# Reading an antibody interface on a TfoX/Sxy family protein

A methionine near the end of a helix marks this site on a TfoX/Sxy family protein from Alphaproteobacteria. Its greasy side chain sits between two arginines in the sequence, with a loop proline just beyond. The binder was an antibody Fv. All structures and effects described here came from computational prediction, and none was measured.

Target: MASPLSEDLAERIRAVLAGTGSLREVRMFGGLCFMLNGNMVAGTSKRGFLVRVGKDQHARALMRPDARSMEMSGRPMQGYVLVDPPPRDEQTLRDWLDLAVAFVKTLPPKPARSMQRRTL

Starting Fv: VH: QVQLVQSGAEVKKPGSSVKVSCKASGGSSGIYIVSWVRQAPGQGLEWMGRIIPRKGITNYAQKFQGRVTITADESTSTAYMELSSLRSEDTAVYYCASGVGIKPLSPLYLAIWGQGTMVTVSS VL: DIQMTQSPSSLSASVGDRVTITCRASQGVDKWLAWYQQKPGKAPKLLIYDASKLQTGVPSRFSGSGSGTDFTFTISSLQPEDIATYYCQQQDVDSGTFGGGTKVEIK

Structure prediction before any mutation:
């Protein structure tokens, strides 16, 4: 569900990610997914701010009180953290996105195509 | 700016307990990760444990397991550390500390410290 | 609990000298290591987090490096105000062990 606050978060994410690579936006159920060089890096939804930190960093990210595992269709998504509530502070938002960009840039680029949200 | 203010100095007899409080003030967020660190006179820093109230997580250093209890009251933004069965070697300054305004993967680094609470154990 | 071995326990150096302090963890801690400075009668101050990143307001003469089990803290040019005891701390999900500390003095 795209609310005014969700659209504001999406614009904030877009501003931070500008110029980091081949950025593409994919509308997913209930939100917006940001793809960097064909790999999901971040997203928005009514559930909060989604960030891909990778499997090796997942447990440590969950130590934060505002972070929890993302579940999709009852399945936990390893390497994905849901930040709820979304950061109000711009520096905190940038810090999360910098982390996600750094991780995603370790992944092989994927060709630009329509993306489906059932594997990652 | 967030500040951590601790309860005042205490003098205790061996075998008793002490409970030190740590109140967060001046910030927009309540207590969400609080660590306790002590320092005996002339000695180094010793990590005792931490609490993450929203996660229901408490971790204790093995040395203090069974004697230390760390709790928090989110409604008052106050954490507590209780050490039981006190001995003279428990004489130390007890600090609370927290990671406020910390990078995403570094919530546990101790960026903000209380002023310390001197606990003296003597007969 | 993870044990942190810090060396040396004390050192004396002249103003302008390069000072190096090491910490070794009993098992790998990735980059999850911090360095603190403590002056007498004061609470510790965070200088470095994630092994190598400077905390806001910390002078650039302080630096850190390492990952896994071996970590180094450096003061590139010792200043009189750097007289303090320095501690490393590992930050695992279950513990936050400190090293034994290094007392730094000016000759």
């Amino acid at each position: 569900m795209a609310s005014p606050l969700s659209e504001d978060l999406a614009e904030r994410i877009r501003a931070v990610l500008a110029g980091t690579g081949s950025l593409r936006e994919v509308r997913m159920f209930g939100g917006l997914c940001f793809m960097l060089n064909g790999n999901m890096v971040a997203g928005t939804s009514k559930r909060g701010f989604l960030v891909r930190v990778g499997k090796d960093q997942h447990a440590r990210a969950l130590m934060r009180p505002d972070a929890r595992s993302m579940e999709m269709s009852g399945r936990p998504m390893q390497g994905y953290v849901l930040v709820d509530p979304p950061p109000r502070d711009e520096q905190t938002l940038r810090d999360w996105l910098d982390l996600a960009v750094a991780f995603v840039k370790t992944l092989p680029p994927k060709p630009a195509r329509s993306m489906q949200r059932r594997t990652l | 700016q967030v500040q951590l203010v601790q309860s005042g100095a205490e003098v205790k007899k061996p075998g008793s307990s002490v409970k030190v409080s740590c109140k967060a003030s001046g910030g927009s967020s309540g207590i969400y990760i609080v660590s306790w660190v002590r320092q005996a006179p002339g000695q180094g820093l010793e990590w005792m444990g931490r609490i993450i109230p929203r996660k229901g997580i408490t971790n204790y250093a093995q040395k203090f397991q069974g004697r230390v209890t760390i709790t928090a009251d989110e409604s008052t933004s106050t954490a507590y550390m209780e050490l039981s069965s006190l001995r003279s070697e428990d004489t130390a300054v007890y600090y609370c500390a927290s990671g406020v305004g910390i990078k995403p993967l570094s919530p546990l680094y101790l960026a903000i410290w209380g002023q310390g609470t001197m606990v003296t154990v003597s007969s | 609990d993870i044990q942190m071995t810090q060396s040396p326990s004390s050192l004396s150096a002249s103003v302008g000298d390069r000072v190096t302090i090491t910490c070794r963890a009993s098992q790998g801690v990735d980059k999850w290591l911090a360095w603190y400075q403590q002056k007498p009668g004061k609470a510790p101050k965070l200088l470095i987090y994630d092994a190598s990143k400077l905390q806001t307001g910390v002078p650039s003469r302080f630096s850190g490096s390492g990952s896994g089990t071996d970590f180094t803290f450096t003061i590139s040019s010792l200043q009189p105000e750097d007289i303090a005891t320095y501690y490393c701390q590992q930050q695992d999900v279950d513990s936050g062990t400190f090293g034994g500390g290094t007392k730094v003095e000016i000759k």

Numbering is sequential along each chain. Antibody residues carry HC (heavy chain) or LC (light chain), and unprefixed residues belong to the target. Each mutant was compared with the parent, the best design up to that point.

At the start, both chains gripped Arg60 and Met63, and HC CDR1 and CDR2 covered Pro65. HC CDR3 reached across to a second helix bearing Asp95, Trp96 and Leu99.

## 1. HC K103R

HC K103R, in CDR3, left predicted affinity about the same. The lysine had packed against Asp95 and formed a salt bridge with it. Arginine kept the bridge without the packing, so either cation seemed able to serve this carboxylate. The parent stayed.

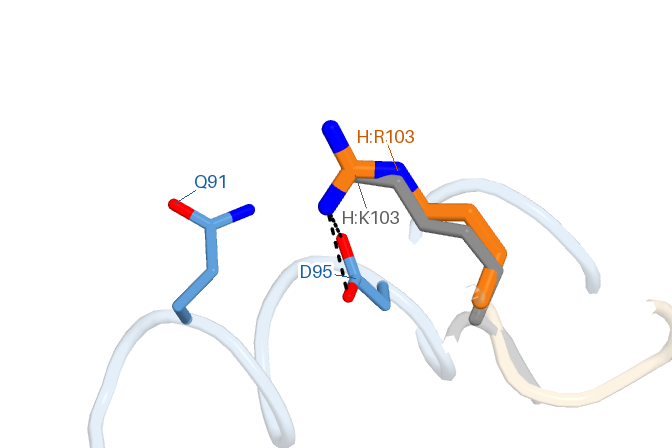
HC K103R beside target Gln91 and Asp95, with the old side chain gray, the new one orange and target residues blue. Dashes in these pictures mark polar contacts in a single prediction; only those that persist from model to model count as bonds in the text.

## 2. HC I31S and P104V, LC K53S and Q91N

HC I31S and P104V, together with LC K53S and Q91N, gave a predicted gain. HC Val104 kept the proline's contacts with Asp95 and Trp96 and added Arg64, plausibly because its branched side chain filled that space better. HC Ser31 newly brushed Pro65, while HC Lys103 lost its packing on Asp95.

LC Asn91 preserved a backbone hydrogen bond with Arg60, and LC position 53 stayed clear of the target. No single substitution could be credited, and all four were carried forward.

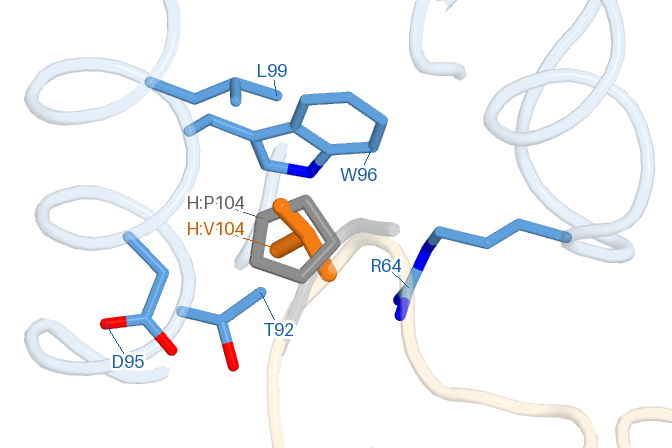
HC P104V among target Arg64, Thr92, Asp95, Trp96 and Leu99.

## 3. HC R50E

With HC R50E, in CDR2, predicted affinity fell sharply. The arginine had only grazed Met63, and the glutamate made no stable contact. Yet the pose shifted: HC Ile52 left Met63, HC Arg54 left Pro65, and the HC Lys103 salt bridge broke.

New contacts, from HC Leu108 to Pro65 and a salt bridge from LC Asp92 to Arg60, did not compensate. The arginine may have been supporting neighboring loops in a way the opposite charge could not. It was retained.

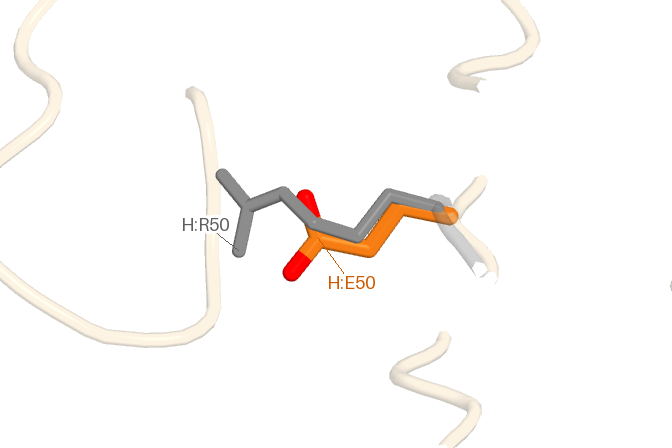
HC R50E, with the old binder laid onto the new pose and no target residue near enough to draw.

## 4. HC S31T, I33F, I52L and V104I

Combining HC S31T, I33F, I52L and V104I made little difference to predicted binding. HC Ile104 touched the same three residues as valine had. HC positions 31, 33 and 52 all lost touch with Pro65, and the Asp95 salt bridge disappeared.

Meanwhile HC Tyr32 settled against Pro65 and LC Asn91 gained a hydrogen bond to Arg60. These shifts may have offset one another. The set was not kept.

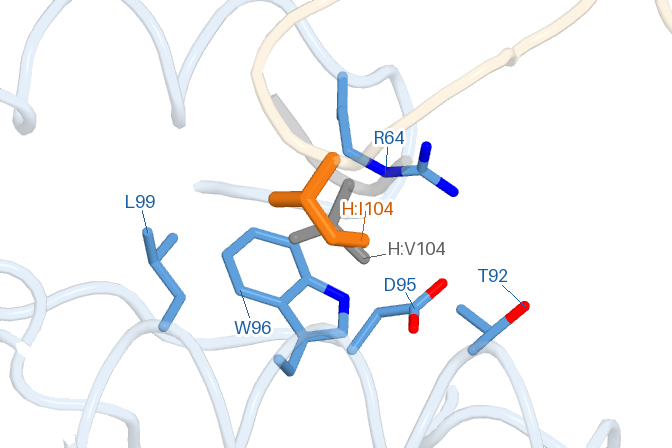
HC V104I with target Arg64, Thr92, Asp95, Trp96 and Leu99.

## 5. LC D92E

Predicted affinity held steady after LC D92E, in CDR3. Both acids only skimmed Arg60. An extra methylene did not turn a nearby opposite charge into a salt bridge, and the aspartate remained.

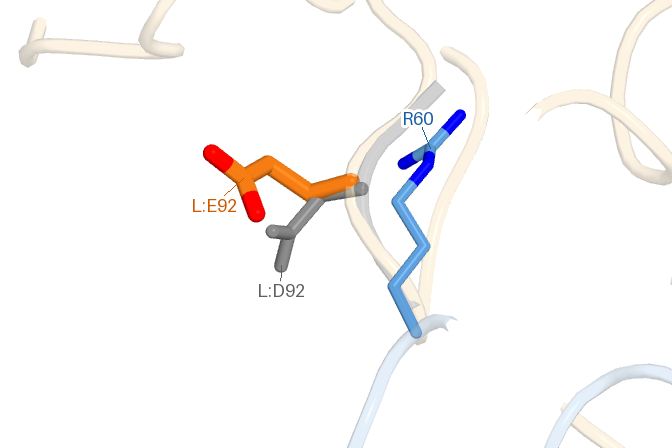
LC D92E next to target Arg60.

## 6. HC I33L, K55N, L108Y and Y109F

HC I33L, K55N, L108Y and Y109F were together predicted to diminish binding. HC Lys55 had hydrogen-bonded to the backbone of Leu62 and Ala67 and packed on Leu62 and Pro65. The shorter, neutral asparagine did none of this. HC Leu33 traded packing on Pro65 for a glancing touch on Met63, HC Phe109 lost a faint contact with Arg60, and the Asp95 salt bridge broke.

In return, HC Tyr108 packed along Met63, Arg64 and Pro65 and bonded to the backbone of the first two, while HC Arg54 bonded to that of Pro65. Losing the lysine's reach was a plausible cause of the drop, though it was never tested alone. The parent stayed.

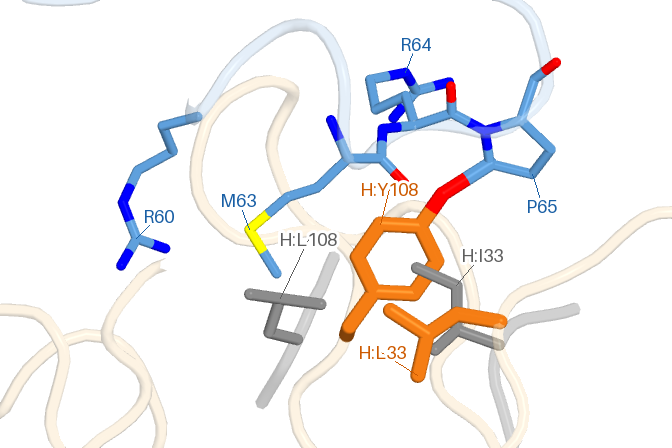
HC L108Y and I33L near target Arg60, Met63, Arg64 and Pro65.

## 7. HC G30R, Y32L and K103R

Predicted affinity rose with HC G30R, Y32L and K103R. In CDR1, where the old residues had no stable contact, HC Arg30 brushed Pro65 and Pro85 and HC Leu32 brushed Pro65. HC Arg103 had only light contact with Arg64 and Asp95 in place of the salt bridge.

Elsewhere, HC Lys55 packed on Arg64, HC Ile57 met Met63, and LC Asn91 gained a hydrogen bond to Arg60. Since HC K103R alone had been neutral, the CDR1 changes probably contributed, perhaps by reseating the loops. All three entered the parent.

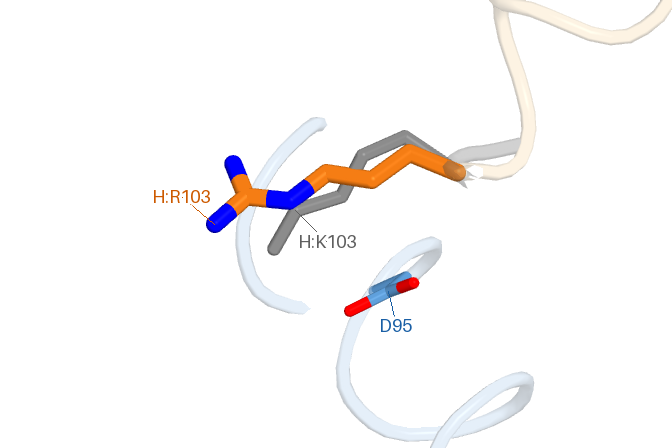
HC K103R and target Asp95.

## 8. HC S29F

HC S29F, in CDR1, was predicted to boost binding. Neither side chain had a stable target contact. Around it, HC Arg50 packed on Met63, HC Ile52 packed on Pro65, and HC Arg54 bonded to the Asp84 backbone, while the three contacts gained elsewhere in the previous mutant faded.

Antibodies often bury a phenylalanine here to anchor the loop, so an indirect effect on loop shape was a reasonable inference. The substitution was carried forward.

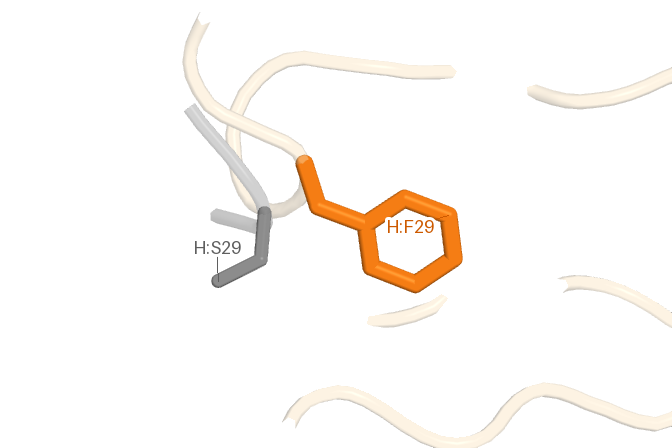
HC S29F, with no target residue close enough to draw.

## 9. HC G101Q and I102L, LC D92E

HC G101Q and I102L with LC D92E produced no clear predicted change. HC Gln101 reached Thr92 with a hydrogen bond that glycine had lacked, and HC Val104 gained a backbone hydrogen bond with Asp95. HC position 102 stayed off the target, and LC Glu92 merely grazed Arg60.

New polar bonds must repay the cost of displacing water, which may explain the flat result. None of the three was adopted.

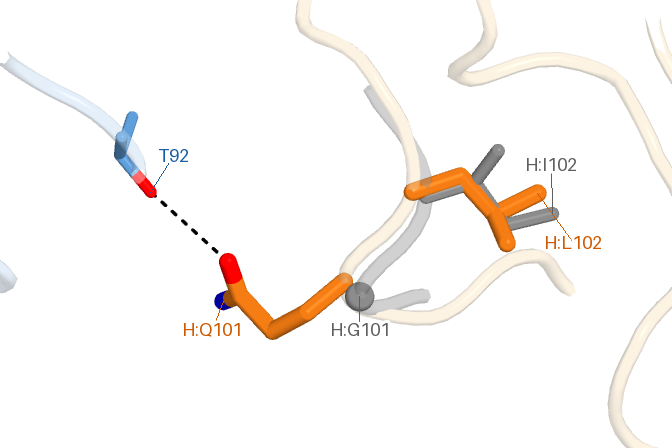
HC G101Q and I102L beside target Thr92.

## 10. LC G96S

LC G96S, in CDR3, was neutral for predicted affinity. Neither residue engaged the target, and the loop apparently tolerated a small side chain. Glycine was kept.

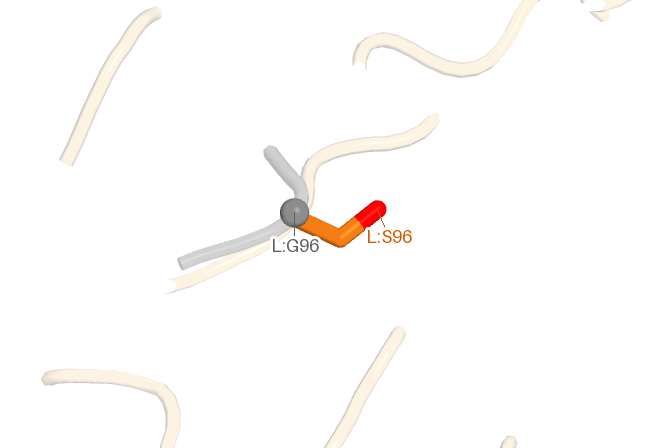
LC G96S, with no target residue within drawing range.

## 11. HC I52L, R103F and P107A

A large predicted loss followed HC I52L, R103F and P107A. In this parent, HC Arg103 both packed on Asp95 and formed a salt bridge with it. Phenylalanine kept the packing but offered the carboxylate no charge.

HC Pro107 had lain against Met63 and Arg64, whereas the smaller, more flexible alanine scarcely reached Arg64. HC Leu52 held Met63 but released Pro65. Three parts of the interface thinned at once, and the mutant was dropped.

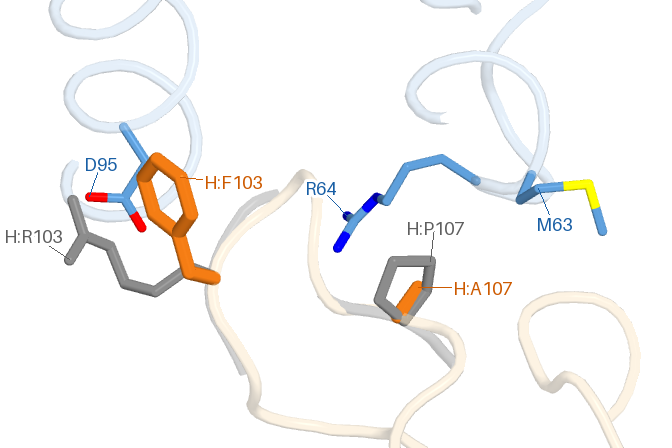
HC R103F and P107A with target Met63, Arg64 and Asp95.

## 12. HC R54K, R103N and P107A

Under HC R54K, R103N and P107A, predicted affinity fell. HC Lys54 reproduced the arginine's packing on Pro65 and its bond to the Asp84 backbone. HC Asn103 lost the salt bridge and only brushed Arg64 and Asp95, and HC Ala107 again gave up the proline's packing.

The two CDR3 substitutions were therefore the likelier culprits, though their shares could not be separated. The parent stood.

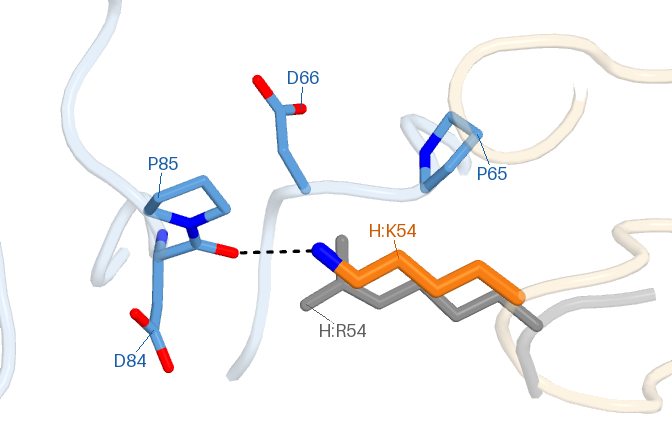
HC R54K near target Pro65, Asp66, Asp84 and Pro85.

## 13. HC I52L

On its own, HC I52L gave a predicted loss. Isoleucine had spanned Met63 and Pro65, but leucine touched only Met63, and HC Arg50 also came off the methionine. The two isomers differ in where they branch, so shape seemed to matter here.

The same substitution had been part of the neutral mutant 4, where accompanying changes or the different parent may have masked its cost. Isoleucine stayed.

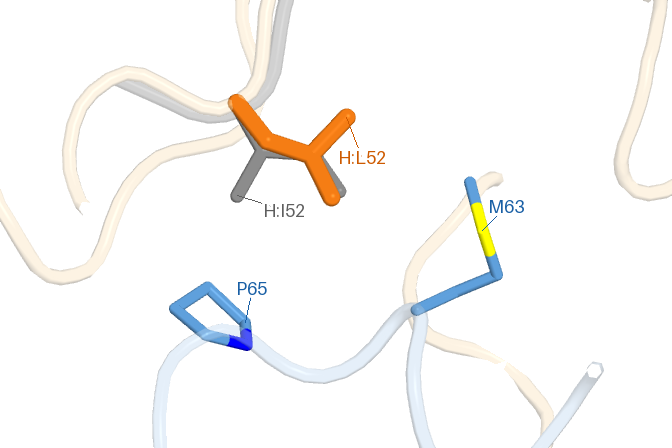
HC I52L beside target Met63 and Pro65.

## 14. HC I57L

HC I57L, also in CDR2, hardly moved predicted affinity. Neither isomer held a stable target contact, so the branch point presumably had little to fit against. The parent was unchanged.

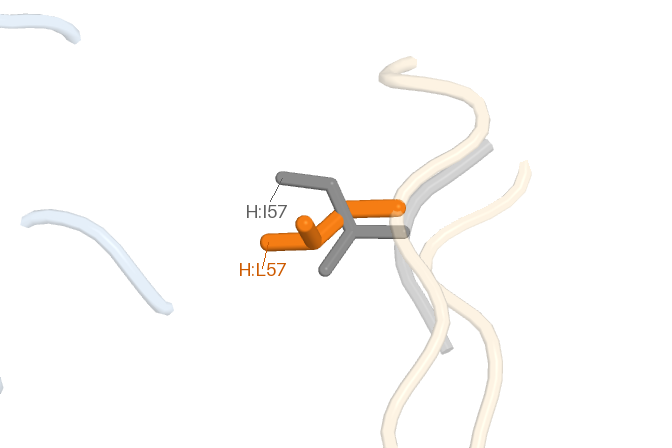
HC I57L, with no target residue near enough to show.

## 15. HC S28N

Predicted binding stayed level with HC S28N. One small polar residue replaced another in CDR1, and neither engaged the target. Serine was retained.

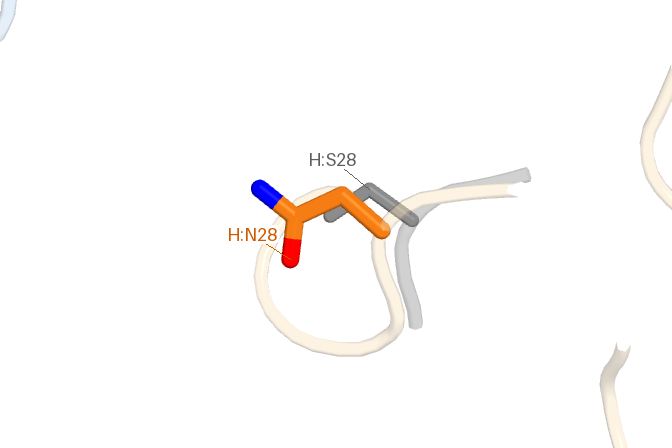
HC S28N, with no target residue close enough to appear.

## 16. HC I52L, LC W32Q and V93L

HC I52L with LC W32Q and V93L was predicted to diminish binding greatly. HC Leu52 once more lost Pro65. LC Gln32, in CDR1, still touched Arg60, but lacked the broad aromatic face that tryptophan can offer an arginine. LC Leu93 kept Arg60 and Met63 and added Ala59.

The LC Asn91 backbone bond with Arg60 vanished, as did the contacts of HC Lys55 and HC Val104 with Arg64. The drop exceeded that from HC I52L alone, suggesting that one or both LC substitutions added harm. None was kept.

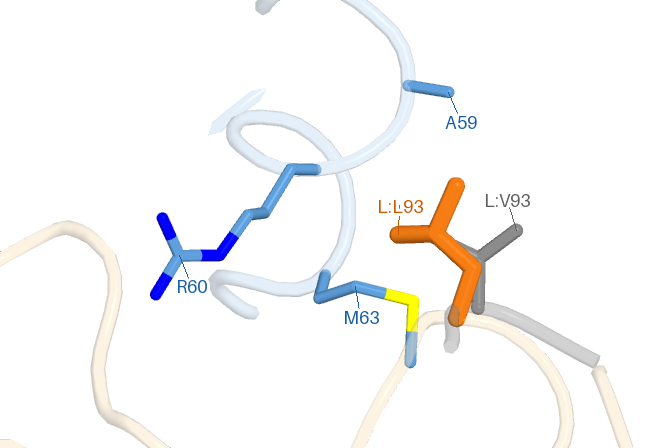
LC V93L with target Ala59, Arg60 and Met63.

## What the site asked for

The best design was mutant 8, a large predicted gain over the start. It carried HC S29F, G30R, I31S, Y32L, K103R and P104V, with LC K53S and Q91N.

Final Fv: VH: QVQLVQSGAEVKKPGSSVKVSCKASGGSFRSLIVSWVRQAPGQGLEWMGRIIPRKGITNYAQKFQGRVTITADESTSTAYMELSSLRSEDTAVYYCASGVGIRVLSPLYLAIWGQGTMVTVSS VL: DIQMTQSPSSLSASVGDRVTITCRASQGVDKWLAWYQQKPGKAPKLLIYDASSLQTGVPSRFSGSGSGTDFTFTISSLQPEDIATYYCQQNDVDSGTFGGGTKVEIK

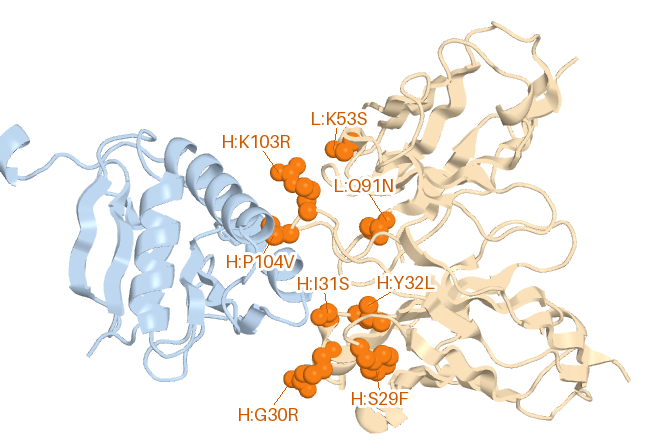
The whole final complex, with the target pale blue, the binder pale orange and side chains that differ from the start as orange spheres.

The predictions favored close packing over Met63 and Pro65, with β-branched HC Ile52 spanning both. HC Arg50, Pro107 and Leu108 surrounded the methionine, and HC Ile33 lay on the proline. Long cations suited the nearby backbone, with HC Lys55 bonding to Leu62, Arg64 and Ala67, and HC Arg54 to Asp84. Behind the interface, phenylalanine was preferred to serine at HC position 29.

Toward the second helix, the favored arrangement was lysine or arginine at HC position 103 for Asp95, and a branched hydrophobic residue at HC position 104 against Trp96. HC Leu105, never varied, packed on Gln57, Arg60, Ala61 and Leu99. Arg60 was also held by aromatic LC Trp32, compact LC Val93 and a backbone bond with LC Asn91.

The predictions argued most directly against glutamate at HC position 50 and leucine at HC position 52. Evidence from combined substitutions also discouraged removing the charge at HC positions 55 or 103, trimming HC Pro107, or changing LC Trp32 and Val93 together.